Designing a nanobody against a PadR transcription regulator

How does a binder grip a surface where charged side chains lie among small nonpolar patches? Charges need partners or continued access to water, while nonpolar groups favor being covered. This site, formed by helices, strands and loops, poses both problems. It belongs to a PadR N-terminal domain-containing transcription regulator from Nocardiaceae.

Target sequence: MGSLSGSAMLDCGLLLLLAERPDHGYSLRDRLEKFGLHIHDEPGVLYRRLHVLERRGLIEHCLHRSSRGPTRKVYSATAVGMAELDNQASSLRDTFGIIRQWLIAHSDLIADDVDR

Starting nanobody: EVQLLESGGGLVQAGDSLRLSCAASGRTSSIKAMGWFRQAPGKEREFVAAITWYRDRTYYADSVKGRFTISRDNAKNTVYLQMNSLKPEDTAIYYCAAADGYSLILLARGELELYWGQGTQVTVSS

Folding the sequences together gives this model.
Amino acid sequence: MGSLSGSAMLDCGLLLLLAERPDHGYSLRDRLEKFGLHIHDEPGVLYRRLHVLERRGLIEHCLHRSSRGPTRKVYSATAVGMAELDNQASSLRDTFGIIRQWLIAHSDLIADDVDR
Amino acid sequence: EVQLLESGGGLVQAGDSLRLSCAASGRTSSIKAMGWFRQAPGKEREFVAAITWYRDRTYYADSVKGRFTISRDNAKNTVYLQMNSLKPEDTAIYYCAAADGYSLILLARGELELYWGQGTQVTVSS
Repeated sequence: MGSLSGSAMLDCGLLLLLAERPDHGYSLRDRLEKFGLHIHDEPGVLYRRLHVLERRGLIEHCLHRSSRGPTRKVYSATAVGMAELDNQASSLRDTFGIIRQWLIAHSDLIADDVDR
Repeated sequence: EVQLLESGGGLVQAGDSLRLSCAASGRTSSIKAMGWFRQAPGKEREFVAAITWYRDRTYYADSVKGRFTISRDNAKNTVYLQMNSLKPEDTAIYYCAAADGYSLILLARGELELYWGQGTQVTVSS
């Protein structure tokens, strides 16, 4: 079903959620899960994707010092990130069209005269 | 630190128009959206209108849609609220707000950290 990878979808989700509002790792993990993007594997996967997005200039962080517990990175989308979000939306619309056609074709394949 | 200065409030008659302004100063580079809330006597502060830097999209409360228009300066540091066909129920203190996120839905729901102005009184007499 196309060449979408789990990390590509995760990156798209992270950029979208950070564009909505700035956030840190714990909260982002929960927001991704509610969005339907599951981080099934290693604890470090989220932070590696955030690092990649930051190296690309799509997000940035500031340090937020808590009165309790460690200093946390709070990420936010940059202007470059917002432009990339537009490009991602366009690409996702194209992919959705392909997925839709595939599902129609599969439905037709398994929908025999008997099942009408 | 972001500072917001509202102006343009006053006393008007029902049916009149009024234009509010809000100028942002200080560390304005973090601002991604701005909007207006209002608080009538004895009521909770409620969302009125907002504009985001993401494609200059706007969002309005149902109670003001079609009568109020939010806009911003090309310089991106000032937003305006044009209020037409004012009603007595529009009487309130109007507060300018600024957010560091782009989502107007989250802004309206109070789910963004907001900087607030001091407010400007709008009174619409019947």

All structures and outcomes here are computed predictions, and none has been measured. Numbering is sequential along each chain, and residues are the binder's unless marked as the target's. Each candidate is compared with the parent sequence, the best design so far.

At the start, Y54 in the CDR2 loop rests against target M82 and D86 and hydrogen bonds to the latter, which also forms a salt bridge with R55. In CDR3, Y102 lies against target A19 and M82, with a backbone hydrogen bond to that alanine. D100, S103, L106 and L112 cover target E20, R21 and P22.

What happens with S to F at position 29 in CDR1 and D to Q at position 100 in CDR3?

Result: The candidate ranks higher and becomes the parent sequence. Q100 lies against target P22 as the aspartate does, but without a charge, and neither residue at 29 makes a lasting contact. The contacts do not show which swap matters.

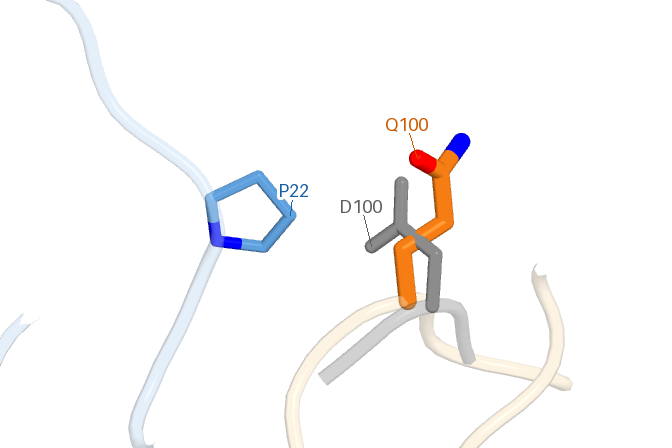
D to Q at position 100 beside target P22, with the old side chain gray, the new one orange and the target blue. Here and below, any dashes link polar atoms that lie close in one sampled model; some don't hold up in repeat predictions, and the text doesn't count them.

What about S to G at position 30, A to T at 33, Y to F at 54 and L to A at 104?

Result: Computed binding goes down, and the binder's placement becomes uncertain. Of these residues, only Y54 steadily touches the target in the parent sequence, at target M82, L85 and D86. Phenylalanine lacks the hydroxyl that can bond to the aspartate, a plausible cause among the four swaps.

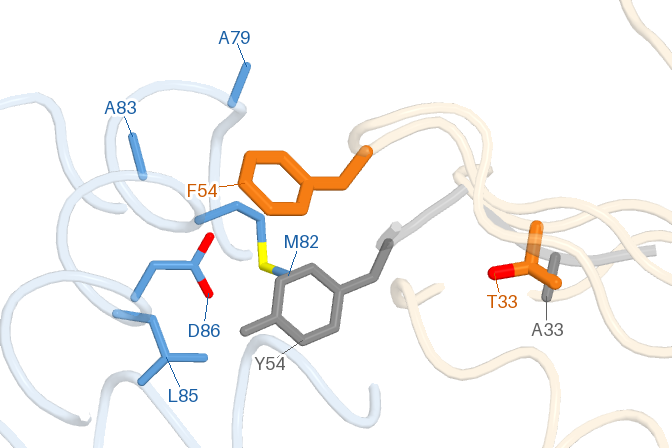
Y to F at position 54 and A to T at 33, with target M82, L85 and D86.

How do Y to G at position 54, Y to F at 102, L to A at 106 and L to V at 112 fare?

Result: This candidate scores far below the parent sequence and has no reliable pose. Glycine removes the ring lying on the target helix, position 102 loses its hydroxyl, and both leucines near target R21 shrink. The combined loss of packing may be too much.

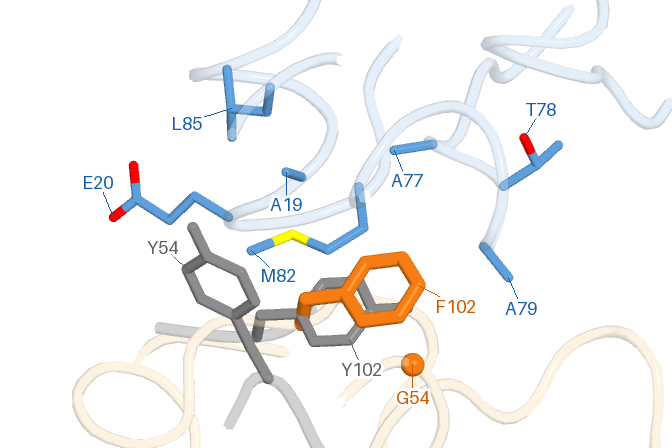
Y to F at position 102 and Y to G at 54, with target A19, A77 and M82.

What follows from Y to D at position 54, G to R at 101, Y to S at 102 and E to Y at 111?

Result: Computed binding drops sharply, leaving no clear docking arrangement. Both rings covering target M82 are gone. The new aspartate may also repel target D86, and arginine may crowd the spot where G101 skims target A19 through P22.

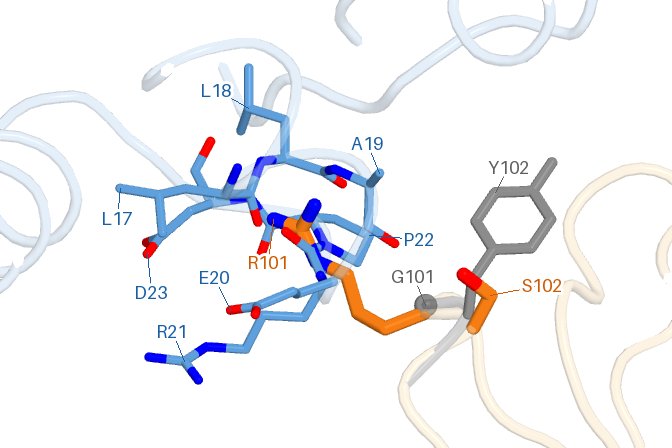
Y to S at position 102 and G to R at 101, overlaid on the parent pose near target A19 through P22.

And Y to R at position 54, R to A at 55, Y to T at 102 and L to V at 106?

Result: The set ranks far lower, and its contacts cannot be trusted. Alanine cannot keep the salt bridge from position 55 to target D86. An arginine next door apparently fails to compensate when both tyrosines are also missing.

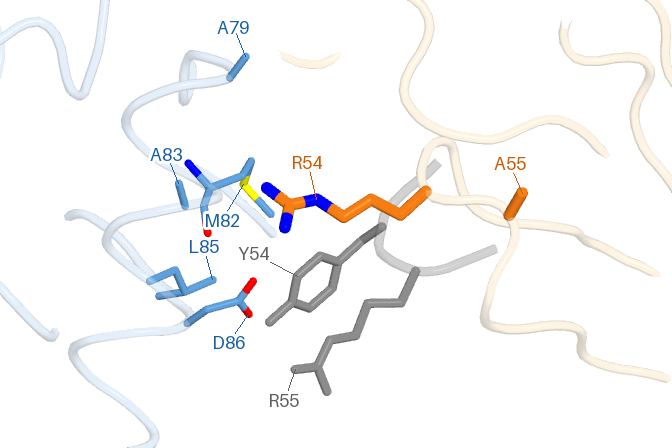
Y to R at position 54 and R to A at 55, overlaid on the parent pose near target M82 and D86.

What do Y to E at position 102 and L to T at 112, both in CDR3, do?

Result: The pair is expected to hurt greatly, and the binder finds no settled position. Glutamate would put a charge where the ring covers nonpolar target A19 and M82, which is probably costly. Threonine also offers less surface than leucine to target R21.

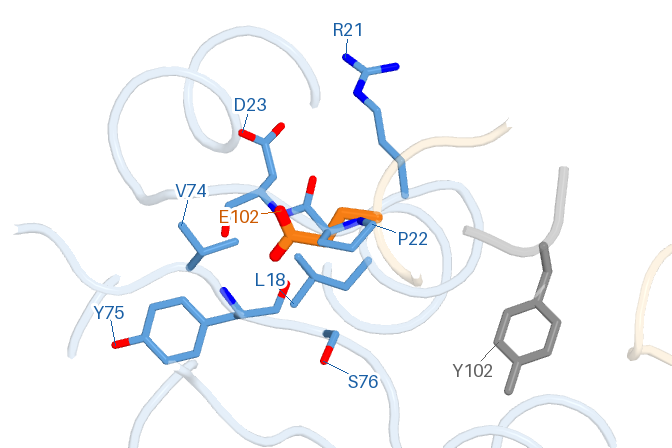
Y to E at position 102, overlaid on the parent pose, with target L18, R21 and P22.

What comes of Y to L at position 102, S to N at 103, and L to Q at both 106 and 112?

Result: The candidate scores far below its parent, with no dependable placement. In the parent sequence, Y102 and S103 make backbone hydrogen bonds to target E20. Leucine may be a poor substitute for a flat ring, or the other swaps may unsettle the loop along target E20 and R21.

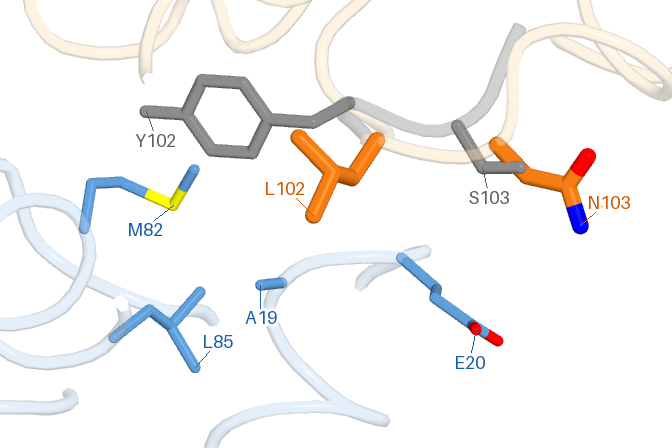
Y to L at position 102 and S to N at 103, with target A19, E20 and M82.

How does CDR3 respond to Q to W at position 100, G to R at 101, S to K at 103 and E to A at 111?

Result: Computed binding goes down steeply, and the pose is unresolved even with Y102 intact. Larger side chains replace residues lying close to target E20 through P22. Crowding may outweigh any attraction between the new positive charges and target E20.

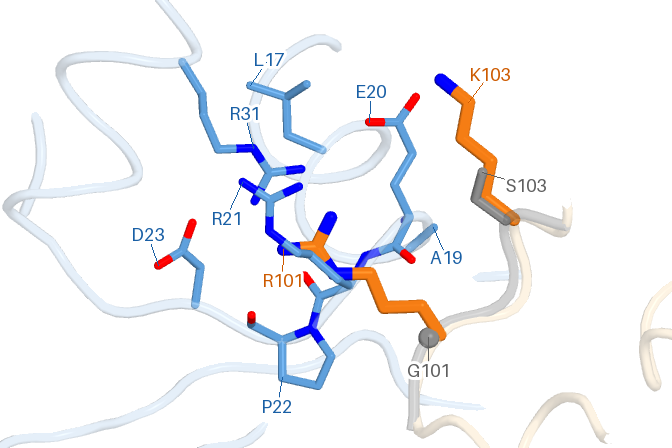
S to K at position 103 and G to R at 101, overlaid on the parent pose near target E20, R21 and P22.

What about R to G at position 55, R to S at 57, Q to A at 100 and L to W at 106?

Result: This combination ranks far lower and cannot be placed with confidence. It removes the salt bridge partner of target D86, trims the side chain against target P22, and adds bulk where L106 only grazes target E20 and R21. Any of these could contribute.

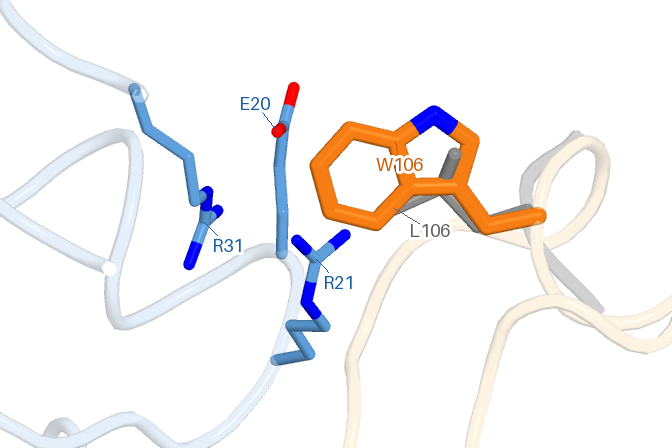
L to W at position 106, overlaid on the parent pose near target E20, R21 and R31.

What changes with S to G at position 30 and K to H at 32, both in CDR1?

Result: Computed binding goes up, and both swaps are kept. These positions previously lack steady contacts, but G30 now brushes target P22 and S76, and H32 brushes target S76 and A77. F29 settles onto the target strand at E60, H61 and C62, although Y102 and S103 lose their backbone bonds to target E20. Glycine's flexibility may help the ring reach the strand, but the two swaps are not separated.

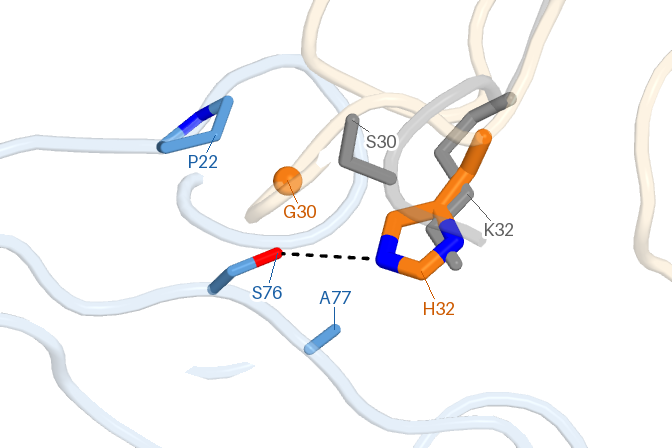
K to H at position 32 and S to G at 30, with target P22, S76 and A77.

What is the effect of E to R at position 113 and L to P at 114?

Result: The candidate ranks about level, so the parent sequence stays. Neither CDR3 position holds a steady target contact before or after, which may explain the tolerance.

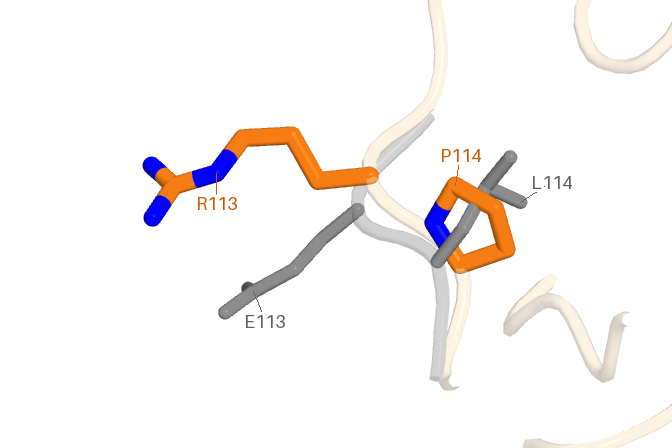
E to R at position 113 and L to P at 114, with no target residue close enough to draw.

How do F to H at position 29 and E to D at 111 compare?

Result: They score below the parent sequence. F29 covers target E60, H61, C62, V74 and S76, whereas the more polar histidine only grazes target E60. Y102 also loses its packing and hydrogen bond with target A77. D111 turns a slight contact with target R21 into a hydrogen bond involving backbone, apparently too little compensation.

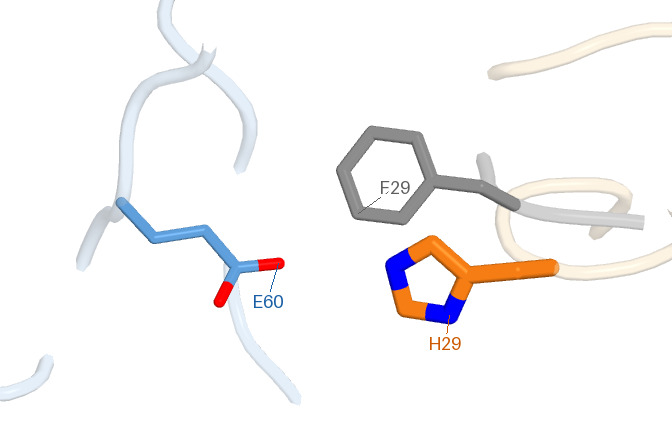
F to H at position 29 near target E60, with the parent overlaid on the new pose.

What does F to L at position 29 do alone?

Result: This swap is expected to hurt. Leucine keeps no steady hold on the target strands, suggesting that nonpolar character alone is insufficient. Y102 again loses target A77, though it regains its backbone bond to target E20 and Y54 picks up target L85.

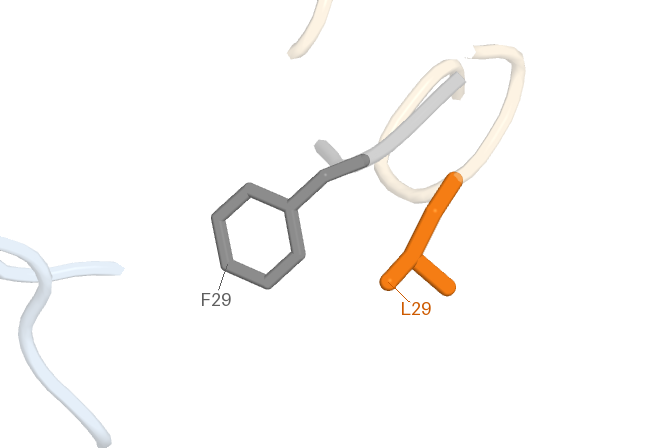
F to L at position 29, with the parent overlaid on the new pose and no target residue close enough to draw.

What about F to Y at position 29, G to L at 30, H to L at 32 and Y to F at 102?

Result: Computed binding falls a long way, and no trustworthy pose emerges. Removing the hydroxyl at 102 probably costs the hydrogen bond to the backbone of target A77. The three CDR1 swaps could also disturb the fit against the target strands.

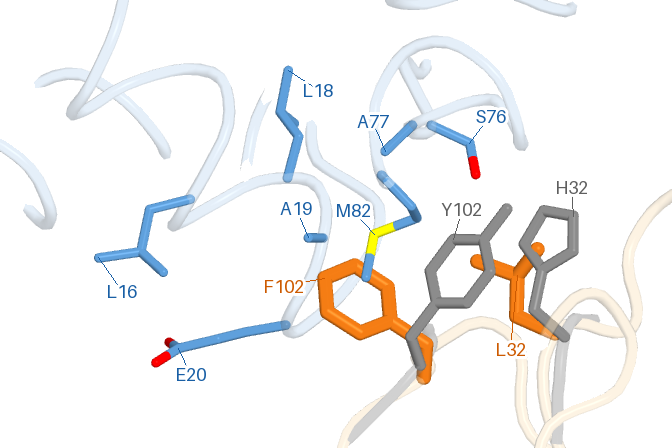
Y to F at position 102 and H to L at 32, overlaid on the parent pose near target A19, S76, A77 and M82.

What follows from A to T at position 33, R to S at 57, R to K at 109 and L to Y at 112?

Result: The candidate scores above the parent sequence, and all four swaps carry forward. Position 112 trades packing against target R21 for a hydrogen bond to the backbone of target E20, which suits tyrosine's reach and polar tip. The other three make no steady contacts, so Y112 is a likely but unproven source of the gain.

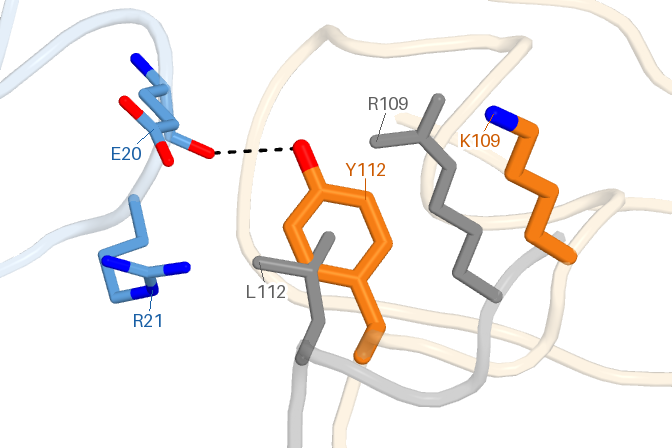
L to Y at position 112 and R to K at 109, with target E20 and R21.

How does F to V at position 29 fare?

Result: It ranks far lower, with the binder's position in doubt. Short, branched valine probably cannot span the strand surface that phenylalanine covers, from target E60 across to target V74 and S76.

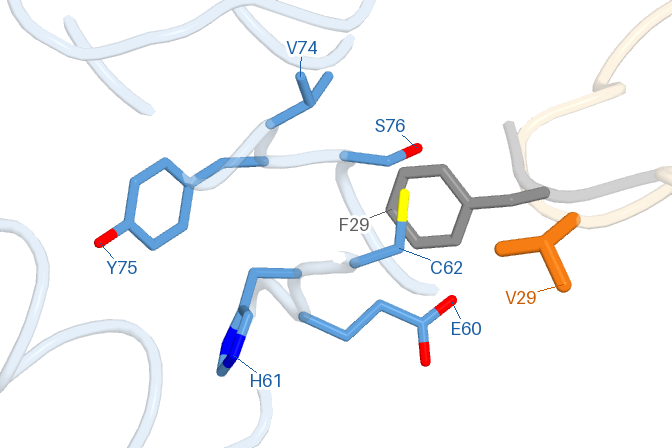
F to V at position 29, overlaid on the parent pose near target E60, H61, C62, V74 and S76.

What does L to I at position 104 in CDR3 do?

Result: The swap is expected to help and is kept. Neither side chain steadily touches the target, so the contacts do not explain the gain.

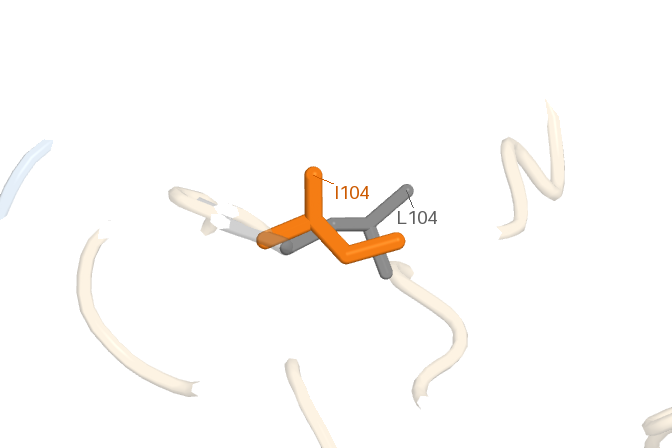
L to I at position 104, with no target residue close enough to draw.

This candidate is the overall best, ranking far higher than the start with a confidently predicted interface. It carries F29, G30, H32, T33, S57, Q100, I104, K109 and Y112.

Final sequence: EVQLLESGGGLVQAGDSLRLSCAASGRTFGIHTMGWFRQAPGKEREFVAAITWYRDSTYYADSVKGRFTISRDNAKNTVYLQMNSLKPEDTAIYYCAAAQGYSIILLAKGEYELYWGQGTQVTVSS

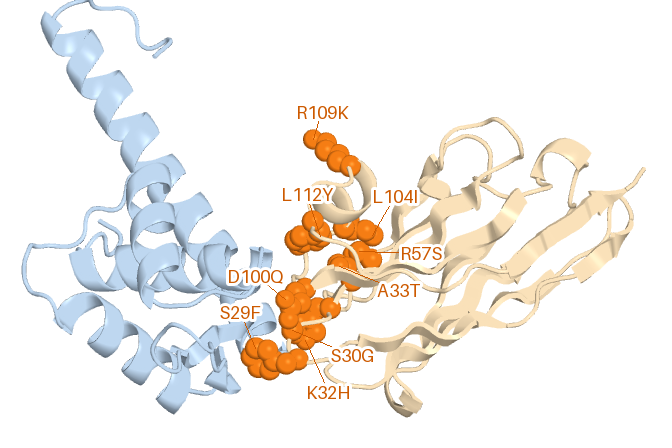
The final complex, with the target pale blue, the binder pale orange and side chains that differ from the start as orange spheres.

What does this target want from a binder? The predictions favor an aromatic ring from each loop: F29 on the target strands, Y54 against target M82 and D86, and Y102 against target A19, A77 and M82. Both tyrosines also supply hydrogen bonds, and R55 provides a positive partner for target D86. Only the preference at 29 rests on single swaps, with the others inferred from contacts and grouped changes. The favored design also has G30 and H32 near the strands, Q100 against target P22, and L106 and a hydrogen-bonding Y112 at target E20.

The predictions argue against histidine, leucine or valine at 29. They also disfavor combinations that replace Y54, R55 or Y102, or that put long, positively charged side chains at 101 and 103, where CDR3 runs close to the target.